# Fitting a helical minibinder to MmoD

How can a small helical protein grip a surface that mixes oily side chains, charged groups and the exposed backbone of a strand? Nonpolar groups need a close fit, while polar groups need partners to replace the water they give up. The target posing this problem is MmoD, a soluble methane monooxygenase-binding protein from Methylotuvimicrobium, and the binder has 93 residues.

Target sequence, possibly one domain of the protein: MPKDTYDANDERILLLQDGNYSAYAQDVECMWRWTIYRNKELVQEGCSLSLRSAKEAVDHVMSFYAIAKKN

Starting binder: SERARRKPIARLLQRQIRDLIEFLENPPEGRSKRVRRILLNEIKAALRRYAGDPVFRELYEILASVREDSSPEEFLKVFRKLLEKVDAIVAED

The two are predicted to dock like this:
Amino acid sequence: MPKDTYDANDERILLLQDGNYSAYAQDVECMWRWTIYRNKELVQEGCSLSLRSAKEAVDHVMSFYAIAKKN
Amino acid sequence: SERARRKPIARLLQRQIRDLIEFLENPPEGRSKRVRRILLNEIKAALRRYAGDPVFRELYEILASVREDSSPEEFLKVFRKLLEKVDAIVAED
């Protein structure tokens, strides 16, 4: 039915792009869903009450992956 | 190190837990039960994801002991306890 205009990916806000990682946020009515991808593969996601909190969550997870980097 | 990797995740949990506490203390009108359930599940999922670390596993077990139908007051008590423990991890040298 009239879902041709709906596309969850088109409503996403790009939060960051850093090397092979990209992260997005999307307003999902009452909350903000954030997603982190590595080479187009979803590696983590979550929900926050605000866009600001979603950005902070993504930044913290990205810091975890930066420290986990193997030497 | 393992200790260095705990801080970003503790900061993630810290924000999630603070958000849930604020929501429980000042719930918006309407779908408060649904939002509460989503926030609770988000914190559980984060703890489960990192439960390979014994420090986060302990926190997960504390939260897993709380029933889904518990009162907001019971959740607040548990989440305030979790927040104290998470704050301690963030503060570690």

Every structure and outcome here comes from prediction, and nothing has been measured. Each variant is made from, and compared with, the best design so far, called the reference. Mutations are always in the binder.

## 1. I38P and R49K

Problem: In the binder's second helix, Ile38 packs against target Met31 and Cys47, while Arg49 hydrogen-bonds to the target's Val43 backbone and touches Gln44. Do I38P and R49K together favour or disfavour binding?

Solution: They are predicted to disfavour it strongly, and no reliable complex emerges. Proline lacks a backbone NH and can disrupt a helix, making it the likelier culprit, though this pair cannot establish that.

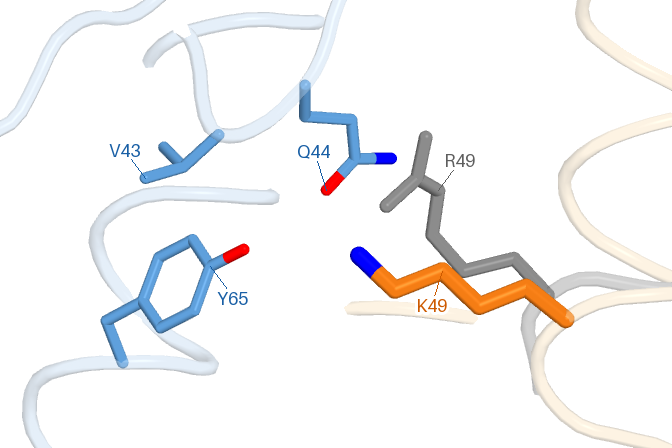
R49K, overlaid on the reference pose near target Val43, Gln44 and Tyr65, with the old side chain gray, the new one orange and target residues blue. In every panel, a dashed line is a polar contact in that particular model; only those that persist from model to model count as bonds in the text.

## 2. R15Q and R49K

Problem: Binder Arg15, in the first helix, forms a salt bridge with target Glu56, and Arg49 meets target Val43 and Gln44. Hypothetically, would R15Q with R49K make binding worse or better?

Solution: Neither, by prediction, so the reference stays. Gln15 hydrogen-bonds to the target's Ser53 backbone, and Lys49 keeps arginine's contacts. Binder Tyr50 gains packing on target Gln44, while binder Glu42 loses its hydrogen bond to the target's Cys47 backbone. The salt bridge seems dispensable, at least when another polar contact replaces it.

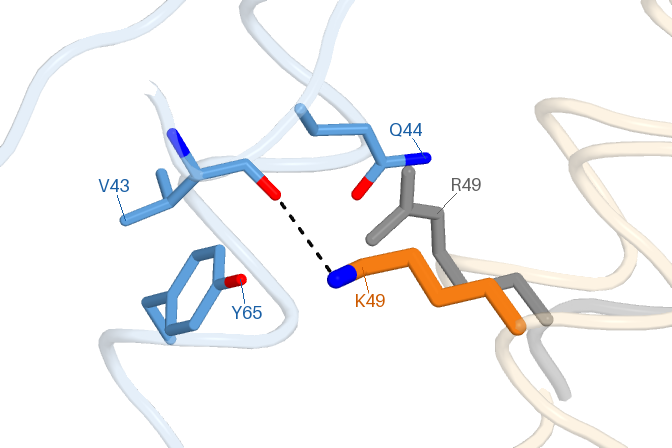
R49K beside target Val43, Gln44 and Tyr65.

## 3. R5V and R11I

Problem: In the first helix, binder Arg5 lies against target Phe64, Ile67 and Ala68, and Arg11 against target His60. What are R5V and R11I likely to do to binding?

Solution: Likely diminish it greatly; the model cannot place the binder with confidence. Arginine's long hydrocarbon stem can provide packing, and shorter, β-branched replacements may lack its reach and suit the helix less well.

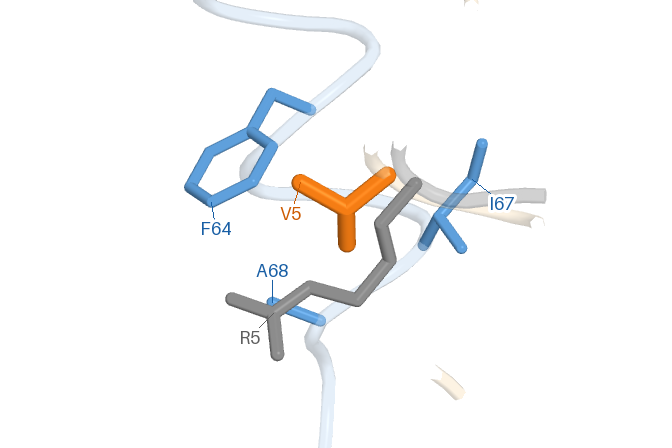
R5V, overlaid on the reference pose near target Phe64, Ile67 and Ala68.

## 4. P8W and E42V

Problem: Binder Pro8 nestles against target His60, Ser63, Phe64 and Ile67. Glu42, in the second helix, touches target Gly46 and Cys47 and hydrogen-bonds to the latter's backbone. Would the P8W, E42V variant be a stronger or weaker candidate?

Solution: Much weaker, it seems, with no dependable binding pose. Tryptophan may be too large for proline's niche, and valine's side chain cannot hydrogen-bond. Either could be responsible.

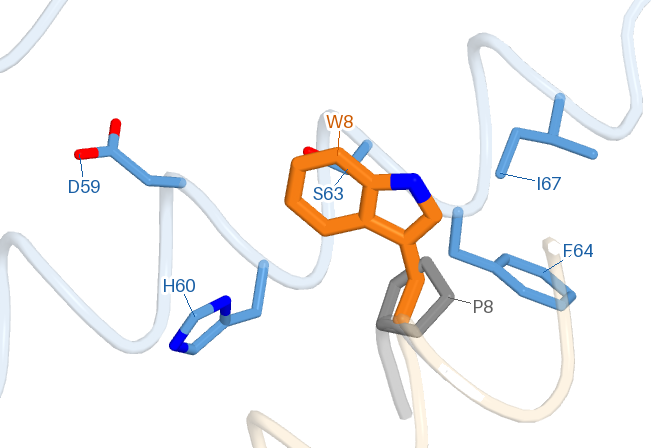
P8W, overlaid on the reference pose near target Asp59, His60, Ser63, Phe64 and Ile67.

## 5. R15E and V35M

Problem: Binder Arg15 pairs with target Glu56, and Val35, in the second helix, rests on target Met31. After R15E and V35M, how well does this binder bind?

Solution: Probably less well than before. Met35 still touches target Met31. Glu15 hydrogen-bonds to target His60 but brings negative charge close to Glu56. Since neutral glutamine is tolerated here, repulsion is a plausible cause, although V35M may contribute.

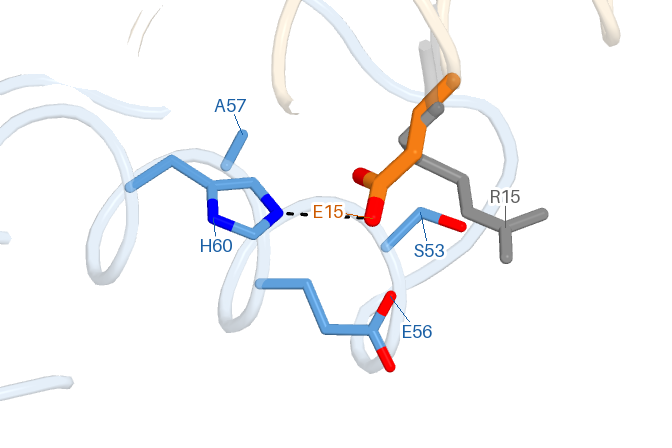
R15E among target Ser53, Glu56, Ala57 and His60.

## 6. P8E

Problem: Binder Pro8 sits on the target helix bearing His60, Ser63, Phe64 and Ile67. Is P8E deleterious to binding?

Solution: Yes, it is predicted to be severely deleterious. Glu8 hydrogen-bonds to target His60 and still touches Ser63 and Phe64, but loses Ile67. One inference is that a hydrogen bond cannot compensate for putting a charge where a compact nonpolar ring fits.

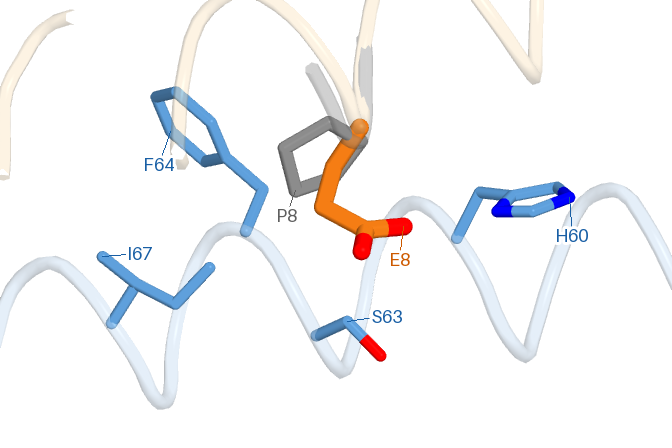
P8E beside target His60, Ser63, Phe64 and Ile67.

## 7. E42T

Problem: Binder Glu42 lies over the target strand at Gly46 and Cys47, hydrogen-bonding to the Cys47 backbone. Does E42T favour or disfavour binding?

Solution: It is predicted to favour binding, and this variant becomes the reference. Thr42 keeps the hydrogen bond and the Gly46 contact, though not the packing on Cys47. Binder Tyr50 gains packing on target Gln44, and binder Arg5 loses target Ala68. A short, neutral hydroxyl side chain may satisfy the strand without the cost of partly burying a charge.

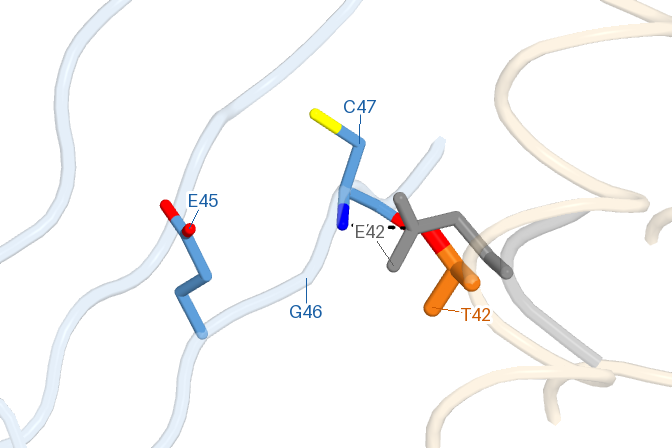
E42T beside target Glu45, Gly46 and Cys47.

## 8. R11L and R49S

Problem: Binder Arg11 touches target His60. In the new reference, Arg49 packs on target Val43 and Gln44 and hydrogen-bonds to the Val43 backbone, Gln44 and Tyr65. Hypothetically, would R11L with R49S make binding worse or better?

Solution: Worse, the prediction says. Leu11 still touches target His60, but Ser49 makes no lasting contact. Serine is probably too short to reach arginine's partners, though a cost from leucine cannot be excluded.

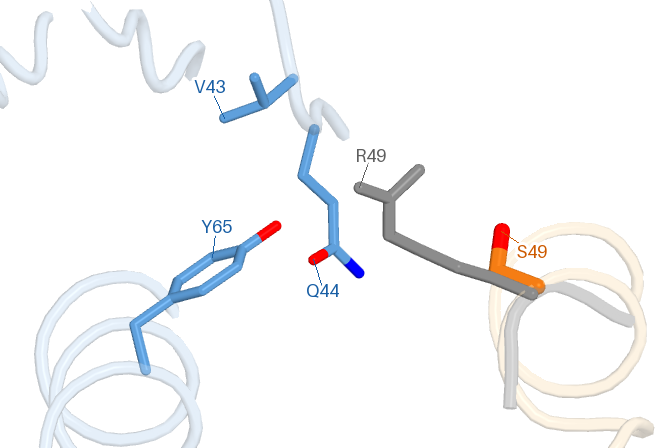
R49S near target Val43, Gln44 and Tyr65.

## 9. L12E and L39F

Problem: Binder Leu12, in the first helix, packs on target Ala57, and Leu39, in the second, on target Met31 and Leu49. What are L12E and L39F likely to do to binding?

Solution: Likely diminish it sharply. The binder shifts, with Glu12 against target Ala57 and Val61 and Phe39 against target Met31 and Cys47. Binder Gln16 and Arg34 gain contacts, but Pro8 loses target Ser63 and Ile67, and Arg11 loses His60. A charge among nonpolar residues, a bulkier ring, or both may force the move.

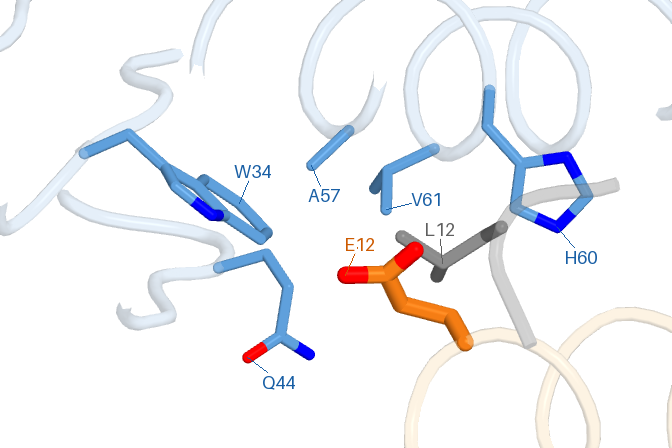
L12E among target Trp34, Gln44, Ala57, His60 and Val61.

## 10. D19G and L39I

Problem: Binder Asp19, in the first helix, touches target Leu49, as does Leu39, which also meets target Met31. Would the D19G, L39I variant be a stronger or weaker candidate?

Solution: Far weaker, it seems, and no convincing complex is predicted. Glycine removes a contacting side chain and tends to loosen helices, while isoleucine branches closer to the backbone than leucine. Their effects cannot be separated here.

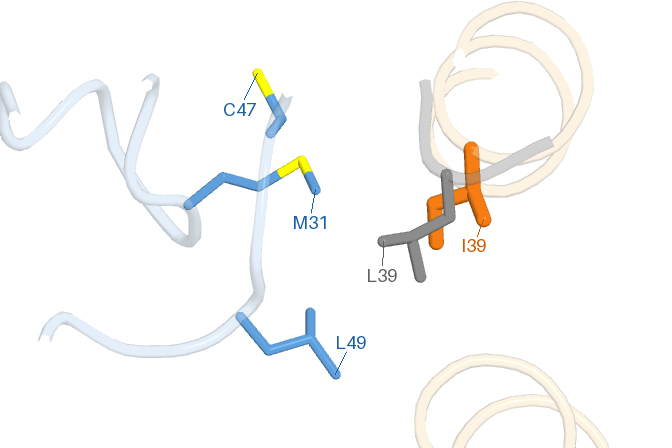
L39I, overlaid on the reference pose near target Met31, Cys47 and Leu49.

## 11. R49K

Problem: Binder Arg49 reaches target Val43, Gln44 and Tyr65. After R49K alone, how well does this binder bind?

Solution: Probably about as well as before, and the reference is unchanged. Lys49 keeps the hydrogen bond to the target's Val43 backbone and the packing on Gln44, losing the rest. Binder Arg34 gains a salt bridge to target Glu29. A long, positive side chain appears sufficient, which strengthens the suspicion of proline in variant 1.

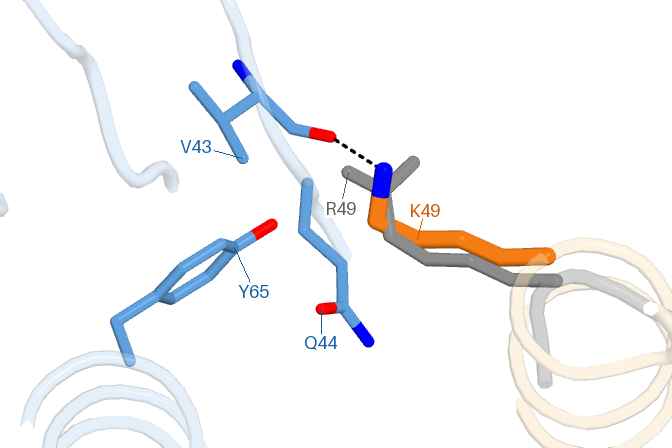
R49K beside target Val43, Gln44 and Tyr65.

## 12. L12I and V35I

Problem: Binder Leu12 rests on target Ala57, and Val35 on target Met31. Is L12I with V35I deleterious to binding?

Solution: Yes, highly so in the model, which finds no trustworthy pose. Both positions stay hydrophobic, so shape may be the issue: one mutation moves a branch and the other adds a carbon. Which matters more is unresolved.

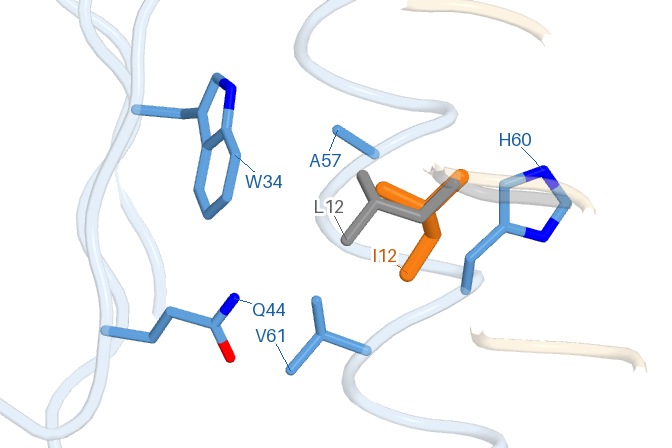
L12I, overlaid on the reference pose near target Trp34, Gln44, Ala57, His60 and Val61.

## 13. R11K

Problem: Binder Arg11 lies against target His60. Does R11K favour or disfavour binding?

Solution: It is predicted to do neither and is not carried forward. Lys11 also packs on target His60, while binder Arg5 regains target Ala68 and binder Arg34 pairs with target Glu29. The long stem common to arginine and lysine may be all this contact needs.

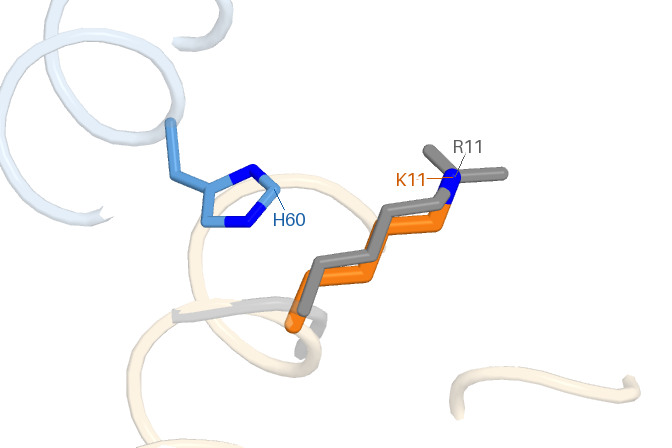
R11K beside target His60.

## 14. L39Y

Problem: Binder Leu39 packs against target Met31 and Leu49. Hypothetically, would L39Y make binding worse or better?

Solution: Worse, according to the model. Tyr39 keeps both partners, adds target Ser48 and hydrogen-bonds to the target's Leu49 backbone. Binder Arg5, Gln16 and Arg34 also gain contacts. These additions do not explain the decline, though an aromatic ring may fit less comfortably than leucine.

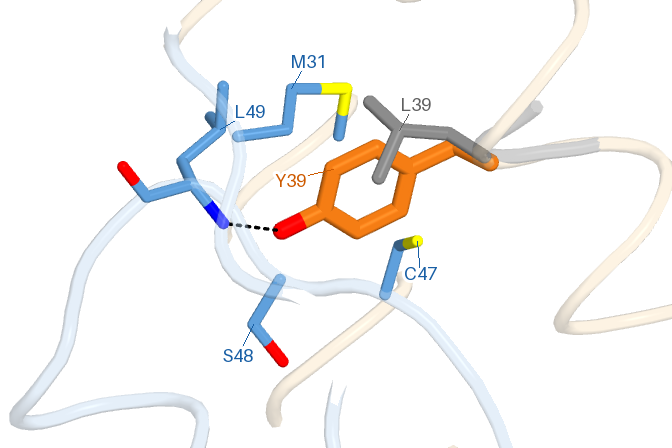
L39Y among target Met31, Cys47, Ser48 and Leu49.

## 15. D19N

Problem: Binder Asp19 sits against Leu49, in a target loop. What is D19N likely to do to binding?

Solution: Likely diminish it drastically, leaving no credible pose. Asparagine is nearly the same size, so the carboxylate itself seems important, perhaps as a hydrogen-bond acceptor. The failure of the Gly19 variant fits that reading.

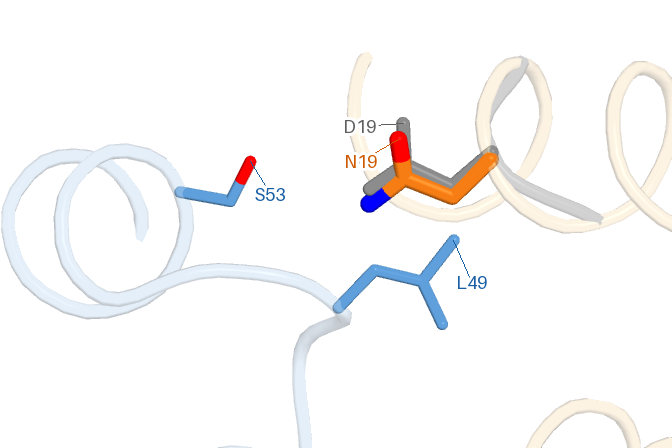
D19N, overlaid on the reference pose near target Leu49 and Ser53.

## 16. I9V and R31K

Problem: Binder Ile9, in the first helix, touches target Phe64. Arg31, in a binder loop, packs on target Glu29 and forms a salt bridge with it. Would the I9V, R31K variant be a stronger or weaker candidate?

Solution: Stronger, the prediction suggests, and it becomes the reference. Val9 keeps the Phe64 contact and Lys31 the salt bridge. Binder Leu12 now also reaches target Trp34 and Val61, and binder Arg5 regains target Ala68. The smaller valine may let the helix settle closer, but neither mutation can be credited alone.

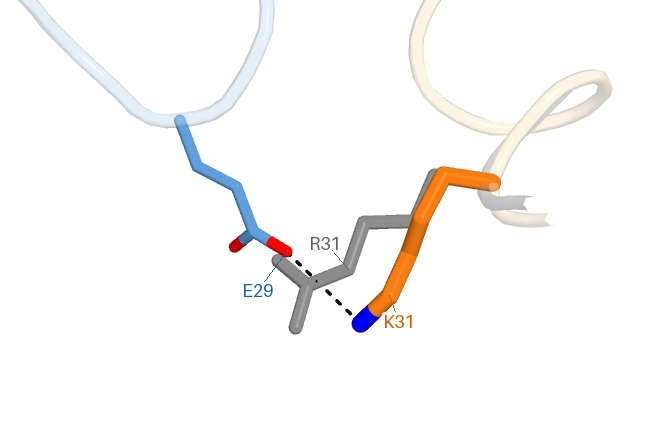
R31K beside target Glu29.

## 17. P8E

Problem: In this reference, binder Pro8 packs on target Ser63, Phe64 and Ile67. After P8E, how well does the binder bind?

Solution: Probably far less well than before. Glu8 hydrogen-bonds to target His60 but loses proline's packing, and the binder shifts. Its Phe23, Pro28 and Arg34 gain contacts around target Glu29, Cys30 and Met31, while its Arg5 loses target Ile67 and Ala68 and its Arg11 loses His60. As in variant 6, charge seems ill-suited to this niche.

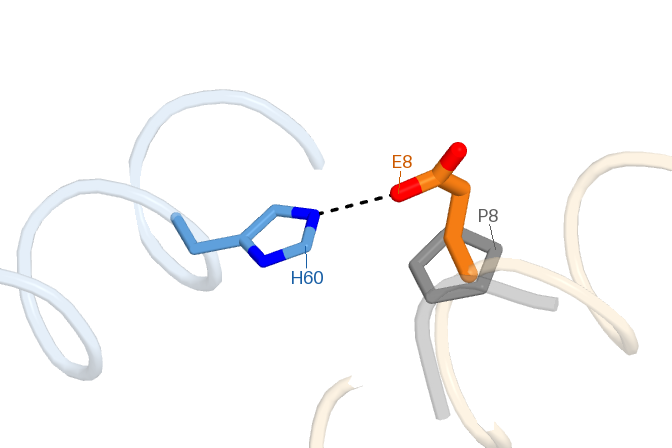
P8E near target His60, with the old binder overlaid on the new pose.

## What the target wants

The best design is variant 16, carrying I9V, R31K and E42T. It is predicted to bind far better than the starting design, with a confidently modelled interface.

Final binder: SERARRKPVARLLQRQIRDLIEFLENPPEGKSKRVRRILLNTIKAALRRYAGDPVFRELYEILASVREDSSPEEFLKVFRKLLEKVDAIVAED

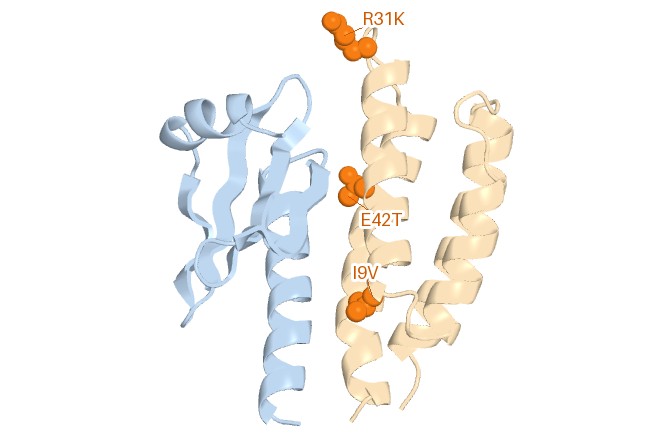
The final complex, with the target pale blue, the binder pale orange and side chains that differ from the start as orange spheres.

The predictions favour closely fitted nonpolar packing. Binder Pro8, Val9 and the stem of Arg5 cover the target around Phe64, and Leu12 meets target Trp34, Ala57 and Val61. Binder Val35, Ile38 and Leu39 gather on target Met31, with Leu39 and Phe23 touching target Leu49.

Among polar binder positions, they favour threonine at 42, facing the target's Cys47 backbone, and aspartate at 19, which in the final model hydrogen-bonds to the target's Leu49 backbone and Ser53. Arginine or lysine serves at binder positions 11 and 49, and positive residues at 15 and 31 complement target Glu56 and Glu29, though glutamine appears acceptable at 15.

Single mutations argue against glutamate at binder position 8, asparagine at 19 and tyrosine at 39. Paired mutations suggest, less firmly, avoiding negative charge at 12 or 15, proline at 38, a short side chain at 49, and added bulk or altered branching in the nonpolar patches. Here, neither extra contacts nor chemical similarity guarantees a favourable prediction.